The binder covers an arginine-rich helix on the bacterial UPF0102 protein A4E57_00250, together with a neighbouring loop. The surface is largely positive, with hydrophobic side chains on the loop and toward the end of the helix.

Target sequence: MSSREEGLRGEEMAIEALKGKGYRIVERNHRNRLGEIDVVAEEGGCLVFVEVKKRNSGRFGEAICAVDERKQRQLARAALFYMKVHDCFGRSVRFDVIGIDNERVKIVKNAFLVEEHG

Starting design, a 65-residue minibinder: MESPARKAAKIAIEYIQELAKKEGSKNPEKAFDPDAFDDYLEKNYPDQYDAVEDEAVKLLLESYQ

Co-folded model of the target and the binder:
Amino acid sequence: MSSREEGLRGEEMAIEALKGKGYRIVERNHRNRLGEIDVVAEEGGCLVFVEVKKRNSGRFGEAICAVDERKQRQLARAALFYMKVHDCFGRSVRFDVIGIDNERVKIVKNAFLVEEHG
Amino acid sequence: MESPARKAAKIAIEYIQELAKKEGSKNPEKAFDPDAFDDYLEKNYPDQYDAVEDEAVKLLLESYQ
């Protein structure tokens, strides 16, 4: 299986896991001037920006769901641009991470915080 | 009077746009490489990173319509 096919499979696993947990998928693979967002979704009245982490390392859990500070900043900037374009700064927002390692999927809600409400 | 962070943010944005122009971009004023931006801030403004980043994002959001 090629790296491109593994990426597509991982993304599909993430989408199915989110749907199974009650998320509504708004957009996949969003790109804007300030960055990229793997999934934009809605859950529980929140606008949710989701980072999909794909590892084939066998170190599931601790490594697969961690998002370093640099990636957090980049995702937050892309999310701000999204909210500007869609005029949704008044909404509750959340950042989730999905870790994928072969057959295993883990969703971490509120994986990191951005100062959205003060 | 413009804050030091806002001045630094303008310099950072200009650096990224000049880098894109040197590489042949047709739209350097729209260019924004996130890794190049973060590298620049980490190198040049490590103690002011958050403030400079915030001002740069504000500038970029204000200019987009």
């Amino acid at each position: 299986m090629s790296s491109r096919e593994e990426g597509l499979r991982g993304e599909e696993m993430a989408i199915e896991a989110l749907k199974g947990k009650g998320y509504r998928i708004v957009e996949r693979n969003h790109r804007n001037r300030l960055g990229e967002i793997d999934v934009v979704a809605e859950e529980g009245g929140c606008l949710v920006f989701v980072e999909v982490k794909k590892r084939n390392s066998g170190r599931f859990g601790e490594a697969i769901c961690a998002v370093d500070e640099r990636k957090q900043r980049q995702l937050a900037r892309a999310a701000l641009f999204y909210m500007k374009v869609h005029d949704c700064f008044g909404r509750s927002v959340r950042f989730d991470v999905i870790g994928i390692d072969n057959e295993r999927v883990k969703i971490v809600k509120n994986a990191f915080l951005v100062e959205e409400h003060g | 009077m413009e804050s030091p962070a806002r001045k630094a943010a303008k310099i950072a944005i200009e650096y990224i746009q000049e880098l894109a122009k040197k590489e042949g971009s047709k739209n350097p004023e729209k260019a924004f490489d996130p890794d190049a931006f973060d590298d620049y801030l980490e190198k040049n403004y490590p103690d002011q990173y958050d403030a400079v980043e915030d001002e740069a994002v504000k500038l970029l959001l204000e200019s987009y319509q």

Binder helices 2 and 3, the loop before helix 2 and the tail face this surface. Every structure and binding outcome here comes from computation, not experiment. Each variant is made from the best design so far, called the template.

## Variant 1: Q17V + F32Y + D35K

In the binder, Q17 of helix 1 grazes target R33, and loop residue F32 rests against target R33 and L34. D35 in helix 2 has a salt bridge and a backbone hydrogen bond to target R70, and hydrogen-bonds to Q74. Upon Q17V + F32Y + D35K, the complex is predicted to form far less readily.

No reliable pose emerges. A lysine beside target R70 plausibly turns attraction into repulsion, but the other changes may share the blame.

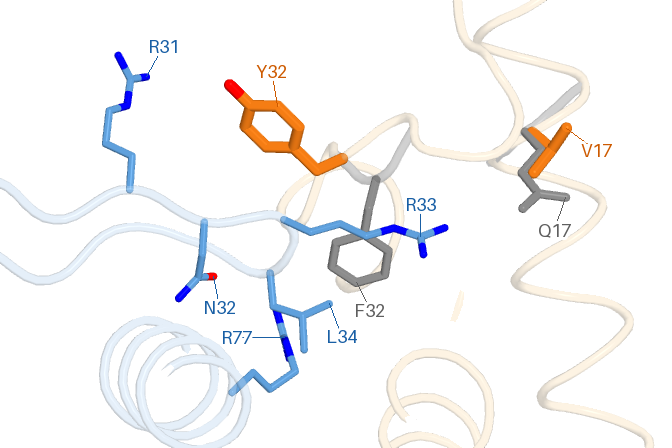
F32Y and Q17V, overlaid on the template's pose near target R33 and L34, with old side chains gray, new ones orange and target residues blue. In every panel, a dashed line is a polar contact in that particular model; the discussion ignores those that don't recur across predictions.

## Variant 2: E53F

Binder E53, in helix 3, lies against target R73 and R77 and forms salt bridges with them. Benchmarked against the template, E53F ranks far lower for predicted binding.

The binder cannot be placed with confidence. Phenylalanine can stack on arginine but cannot balance its charge, so the acid is probably what this position needs.

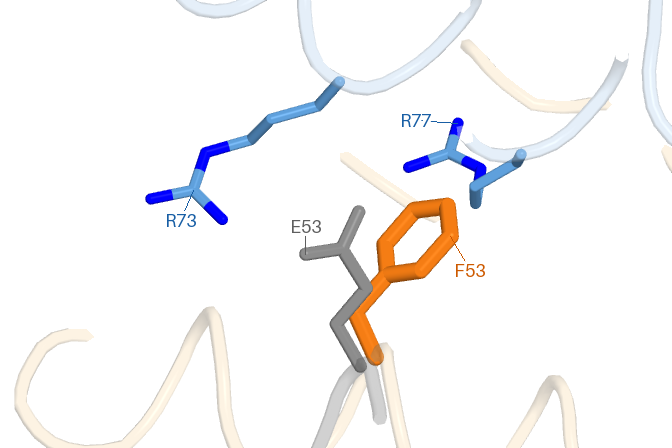
E53F, overlaid on the template's pose, with target R73 and R77.

## Variant 3: E29S + D35S + Y49I

Binder loop residue E29 makes a backbone hydrogen bond to target R33, D35 engages target R70 and Q74, and Y49 in helix 3 leans on target R73. For E29S + D35S + Y49I, computed affinity is far lower than the template's.

No dependable complex is found. Serine lacks the charge to pair with R70 and isoleucine offers R73 no flat ring, though the separate costs are unknown.

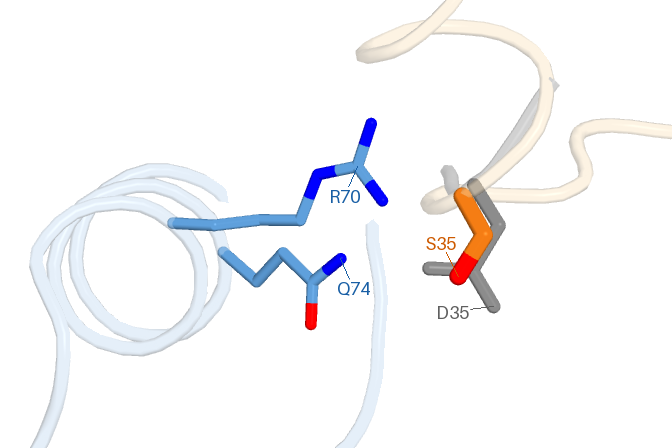
D35S beside target R70 and Q74.

## Variant 4: L60A

Binder L60, in helix 3, sits against target L34. Built from the template, the L60A variant is predicted to be the stronger binder, and it becomes the new template.

A60 keeps the L34 contact and also meets target F81. Binder V57 now reaches L34, and E29 trades its backbone hydrogen bond to target R33 for a salt bridge. Leucine's particular shape may have kept helix 3 from settling against this hydrophobic patch.

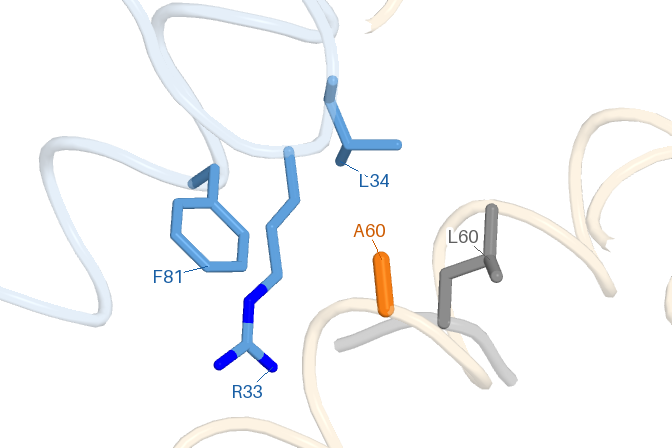
L60A with target R33, L34 and F81.

## Variant 5: D35L

Binder D35 ties helix 2 to target R70 and Q74 through charge pairing and hydrogen bonding. Upon D35L, the modelled complex forms far less readily.

The pose becomes uncertain. Leucine branches like aspartate, but its side chain has no charge and accepts no hydrogen bonds, which points to the carboxylate as the important feature. Losing it could also account for variants 1 and 3.

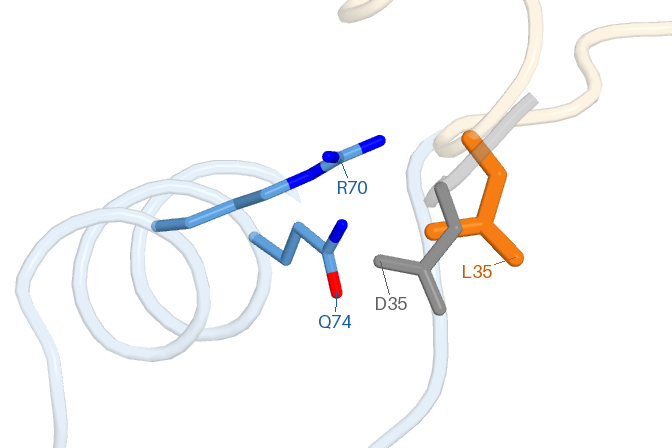
D35L beside target R70 and Q74.

## Variant 6: D39W

Binder D39, a turn further along helix 2, also forms a salt bridge with target R70. Against the template, D39W ranks far lower for computed binding.

The tryptophan finds no lasting partner, and binder D35 loses its backbone hydrogen bond to R70. The acids around this arginine seem to work together, so that replacing one disturbs its neighbour.

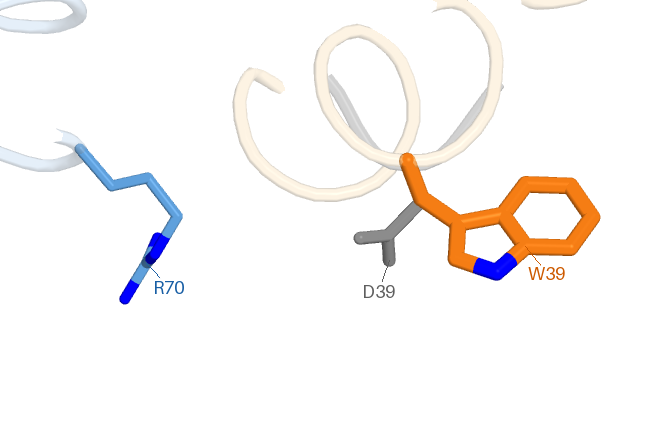
D39W beside target R70.

## Variant 7: F32L

Binder F32, in the loop before helix 2, covers target R33 and L34. With F32L, predicted affinity is lower than the template's.

L32 only brushes the target loop from N32 to G35. Binder K30 gains a backbone-to-backbone hydrogen bond with target R33, while E29 loses its salt bridge there. The smaller leucine probably cannot reproduce the ring's broad packing.

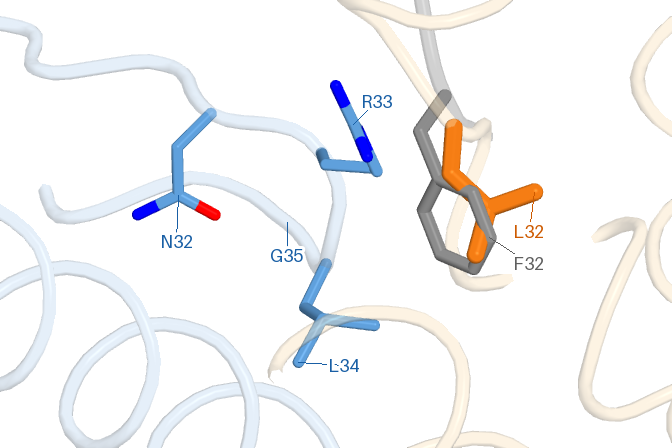
F32L with target N32, R33, L34 and G35.

## Variant 8: F32M + D39N + L61H

Binder F32 contacts target R33 and L34, D39 pairs with target R70, and L61 in helix 3 lies on target F81 and K84. Made from the template, F32M + D39N + L61H is expected to be much the weaker binder.

It has no trustworthy pose. Removing a ring, neutralizing an acid and making a hydrophobic site more polar could each contribute.

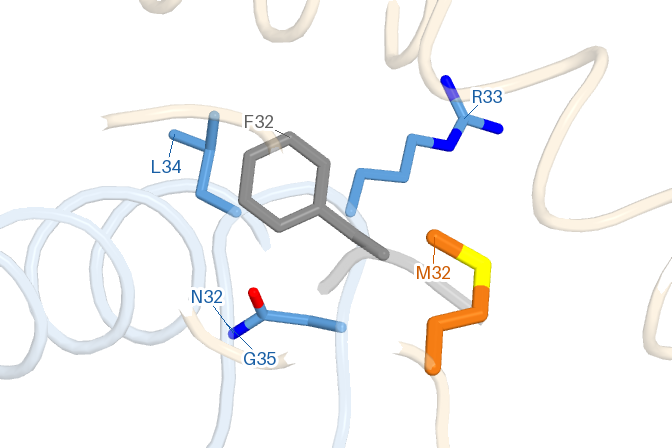
F32M, overlaid on the template's pose, with target N32 through G35.

## Variant 9: L61I

Binder L61 rests on target F81 and K84, near the end of the target helix. Upon L61I, the complex is predicted to form less readily.

I61 keeps the same partners. Binder V57 picks up target L80, while binder Y64 loses its contact with K84. Branching closer to the backbone may shift the local packing, although these contacts explain the decline only partly.

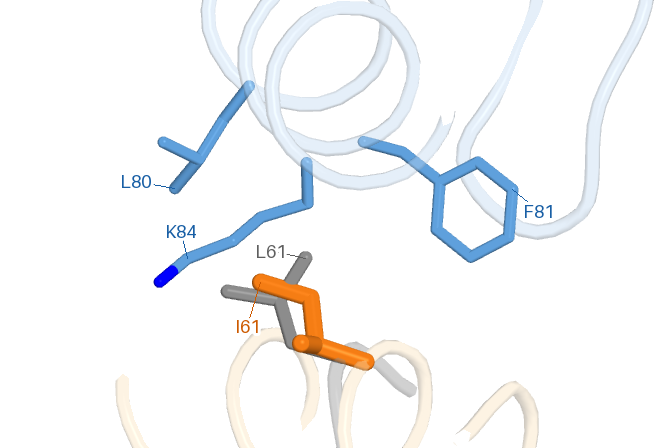
L61I with target L80, F81 and K84.

## Variant 10: E29F + D35E + Y64F

Binder E29 pairs with target R33, D35 holds target R70 and Q74, and Y64 in the tail lies across target F81, K84 and V85. Compared with the template, E29F + D35E + Y64F ranks far lower for modelled binding.

No binding mode can be assigned reliably. Glutamate may be too long for the geometry at position 35, but the loss of E29's charge or Y64's hydroxyl could matter too.

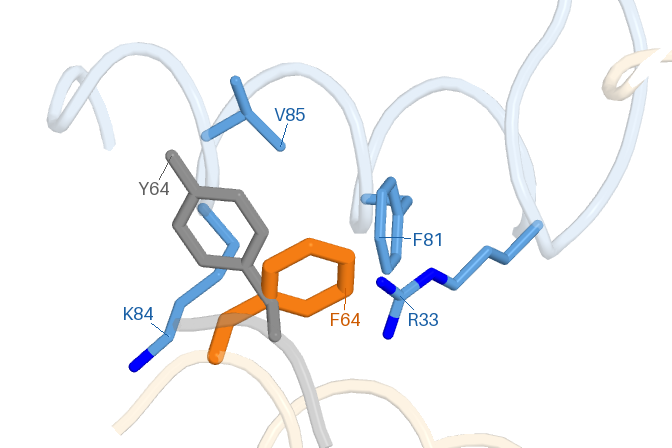
Y64F, overlaid on the template's pose, with target R33, F81, K84 and V85.

## Variant 11: K30D + F32T + A60F

Binder loop residue K30 skims target R31 and N32, F32 lies on target R33 and L34, and A60 meets target L34 and F81. For K30D + F32T + A60F, expected affinity falls below the template's.

D30 forms a salt bridge to R33 as binder E29 loses its own, and T32 hydrogen-bonds to the R33 backbone. F60 contacts R33 and L34 but not F81, and binder D38 gains packing against target R70. The new polar contacts perhaps fail to repay the lost hydrophobic ones.

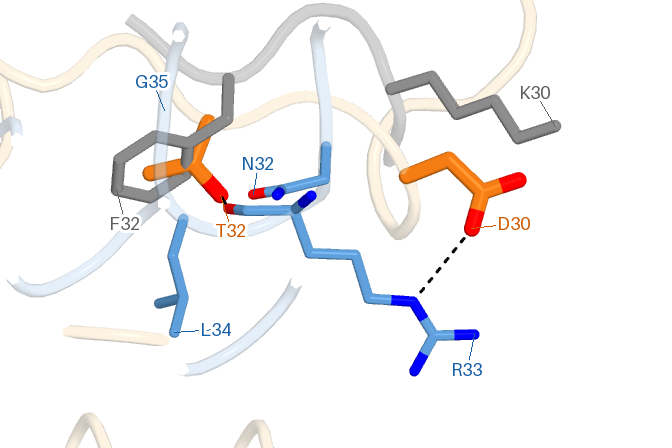
F32T and K30D with target N32, R33, L34 and G35.

## Variant 12: D39P

Binder D39 pairs with target R70 from within helix 2. Built from the template, D39P is predicted to be by far the weaker binder.

Its placement is unresolved. Proline may distort the helix, but since tryptophan also fares badly here, the missing negative charge is the simplest shared explanation.

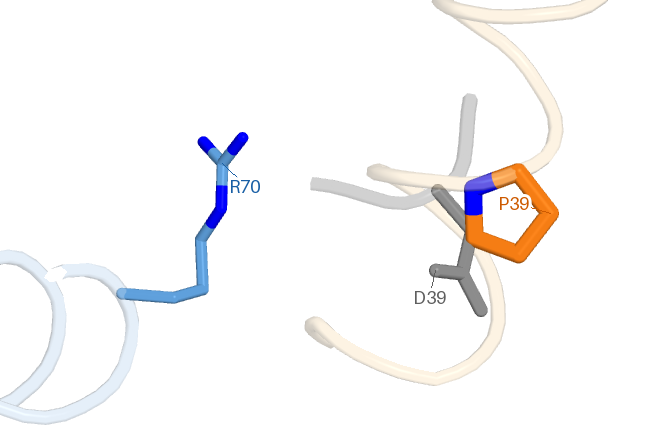
D39P beside target R70.

## Variant 13: A56K

Binder A56, in helix 3, makes only glancing contact with target L34. Upon A56K, the computed complex forms far less readily.

No convincing pose remains. A long, positive side chain probably suits neither the space beside L34 nor the basic surface around it. Even a residue with little contact may need to stay small.

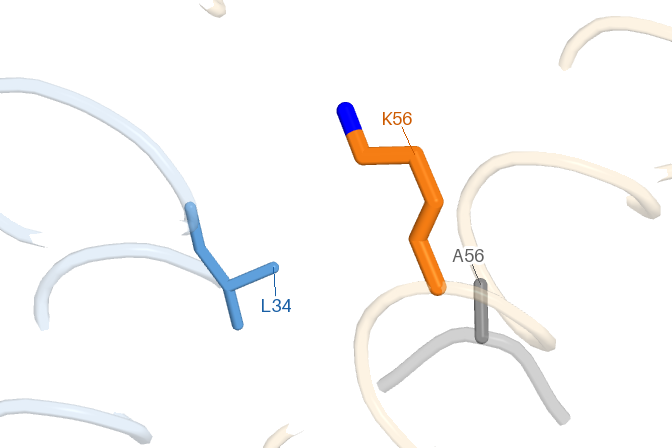
A56K beside target L34.

## Variant 14: I16L + A60I + E62D

Binder I16 in helix 1 and E62 in helix 3 have no consistent target contact, while A60 touches target L34 and F81. Benchmarked against the template, I16L + A60I + E62D ranks higher for predicted binding, and all three changes pass into the new template.

I60 spans target R33, L34 and F81, whereas L16 and D62 stay out of steady contact. Binder K30 gains a backbone hydrogen bond to R33, and binder D38 and L61 gain packing against target R70 and L80, respectively. Binder E29 and S63 lose their polar links to R33, and D35 its backbone hydrogen bond to R70. Isoleucine may fill the patch better than alanine, but its effect is not isolated.

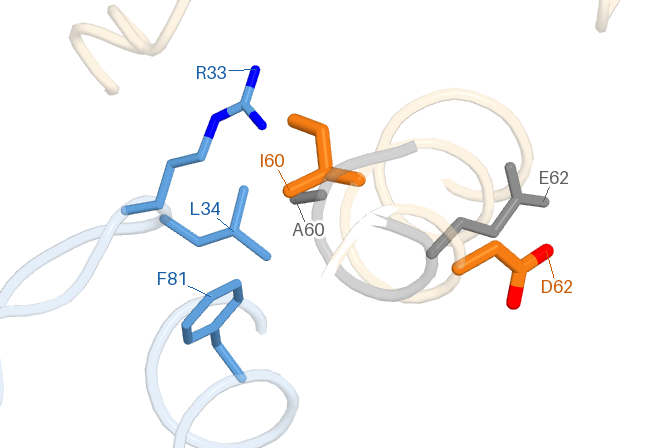
A60I and E62D with target R33, L34 and F81.

## Variant 15: F32L + E42G + Y64V

Binder F32 covers target R33 and L34, E42 in helix 2 forms a salt bridge with target R70, and Y64 lies on target F81, K84 and V85. With F32L + E42G + Y64V, modelled affinity is lower than the template's.

L32 retains only R33, G42 loses R70, and V64 keeps the tyrosine's partners. Binder D35 and S63 recover their hydrogen bonds, while K30 loses its bond to R33 and D38 its packing on R70. F32L is unfavorable alone in the earlier template, so it probably contributes here.

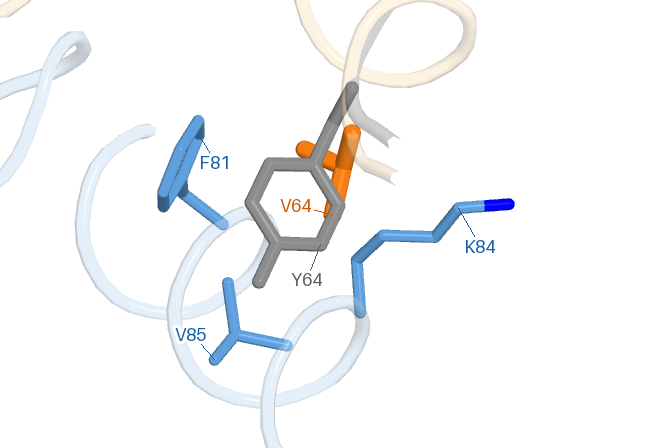
Y64V with target F81, K84 and V85.

## Variant 16: E14K + K22E + D54A

Binder E14 and K22, in helix 1, have no persistent target contact, and D54 in helix 3 touches target H117. Made from the template, E14K + K22E + D54A is predicted to bind neither more strongly nor more weakly, and the template stays.

None of the new residues holds a target contact, and binder D50 also loses H117. Contact with the target's tail therefore seems dispensable.

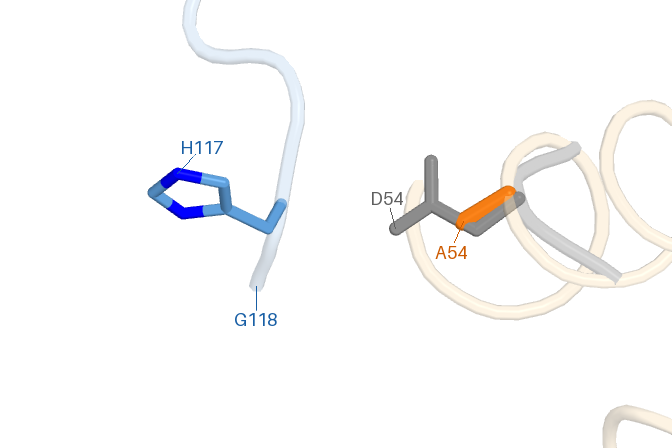
D54A with target H117 and G118.

## Variant 17: D38I + I60E + Y64E

Binder D38, in helix 2, lies against target R70, hydrogen-bonds to Q74 and forms a salt bridge with R77. Binder I60 covers target R33, L34 and F81, and Y64 covers F81, K84 and V85. Upon D38I + I60E + Y64E, the complex is expected to form far less readily.

No reliable pose is obtained. The likely trouble is mismatched chemistry, with a hydrophobic residue in a polar network and acids on largely hydrophobic surface.

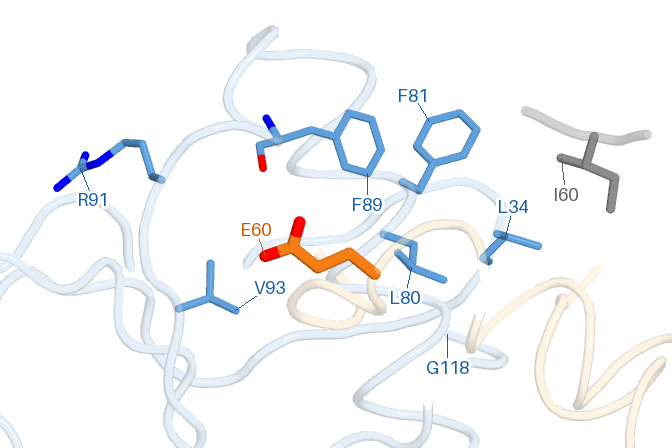
I60E, overlaid on the template's pose, with target residues including L34, L80 and F81.

## Variant 18: K30H + F32L + D38N

Binder K30 rests on target R33 and makes a backbone hydrogen bond to it, F32 meets target R33 and L34, and D38 engages target R70, Q74 and R77. Against the template, K30H + F32L + D38N ranks far lower for computed binding.

The binder's position is uncertain. The drop exceeds those of the other F32L variants, suggesting an added cost from losing D38's charge, from K30H, or from both.

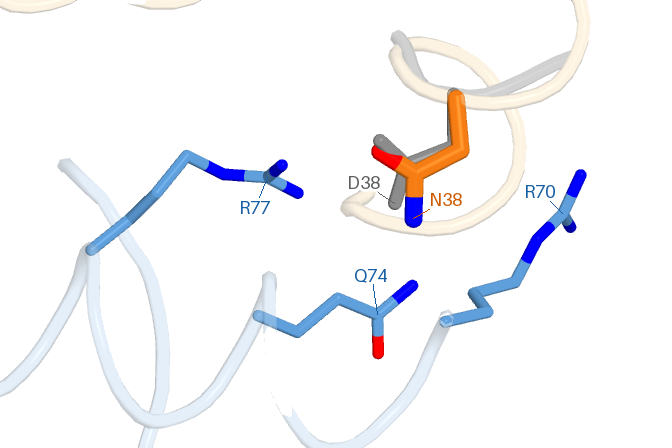
D38N, overlaid on the template's pose, with target R70, Q74 and R77.

## Variant 19: I11E

Binder I11, in helix 1, makes no sustained contact with the target. For I11E, predicted affinity is similar to the template's, and the change is not kept.

E11 finds no partner either, so the position probably lies too far from the interface to matter.

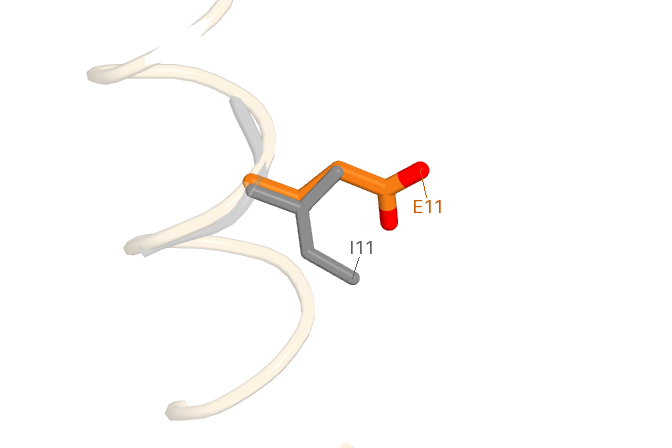
I11E, with no target residue near enough to draw.

## The resulting design

The best design is variant 14, which differs from the start by I16L + L60I + E62D. It ranks far above the starting design for predicted binding, and its interface is modelled with confidence.

Final sequence: MESPARKAAKIAIEYLQELAKKEGSKNPEKAFDPDAFDDYLEKNYPDQYDAVEDEAVKLILDSYQ

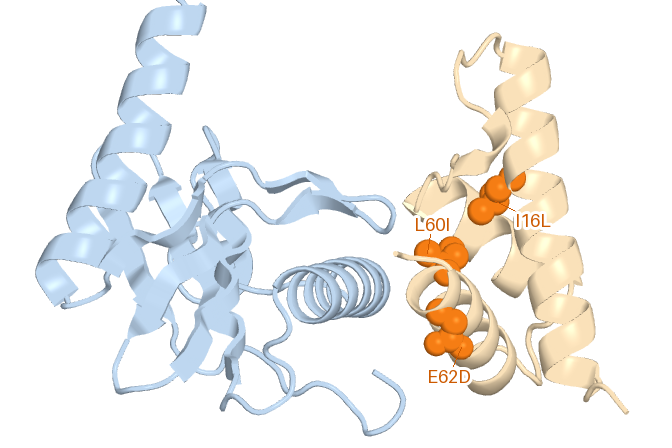
The whole final complex, with the target pale blue, the binder pale orange and side chains that differ from the start as orange spheres.

## What the target wants

The predictions favor acids facing the target's arginines. Binder D35, D39 and E42 pair with target R70, D38 and E53 with R77, and D50 and E53 with R73, while D35 and D38 also hydrogen-bond to target Q74. The evidence is firmest for D35, D39 and E53, where single replacements cause large predicted losses. D38 and E42 are changed only in combinations, and D50 is untested.

Over target R33, L34 and the stretch from L80 to V85, the predictions favor hydrophobic side chains of the right shape: phenylalanine at binder position 32, leucine at 61 and, less certainly, tyrosine at 64. At position 60, alanine outperforms leucine, and isoleucine appears in the best design alongside two other changes.

The modelled results argue against removing the central acids, putting lysine at position 56, or assuming that similar hydrophobic residues are interchangeable. Acids on the hydrophobic patch also look risky, despite the positive charge nearby. Binder positions 11, 14, 22 and 54 tolerate the changes tried, and are the likeliest places to adjust other properties at little cost to predicted binding.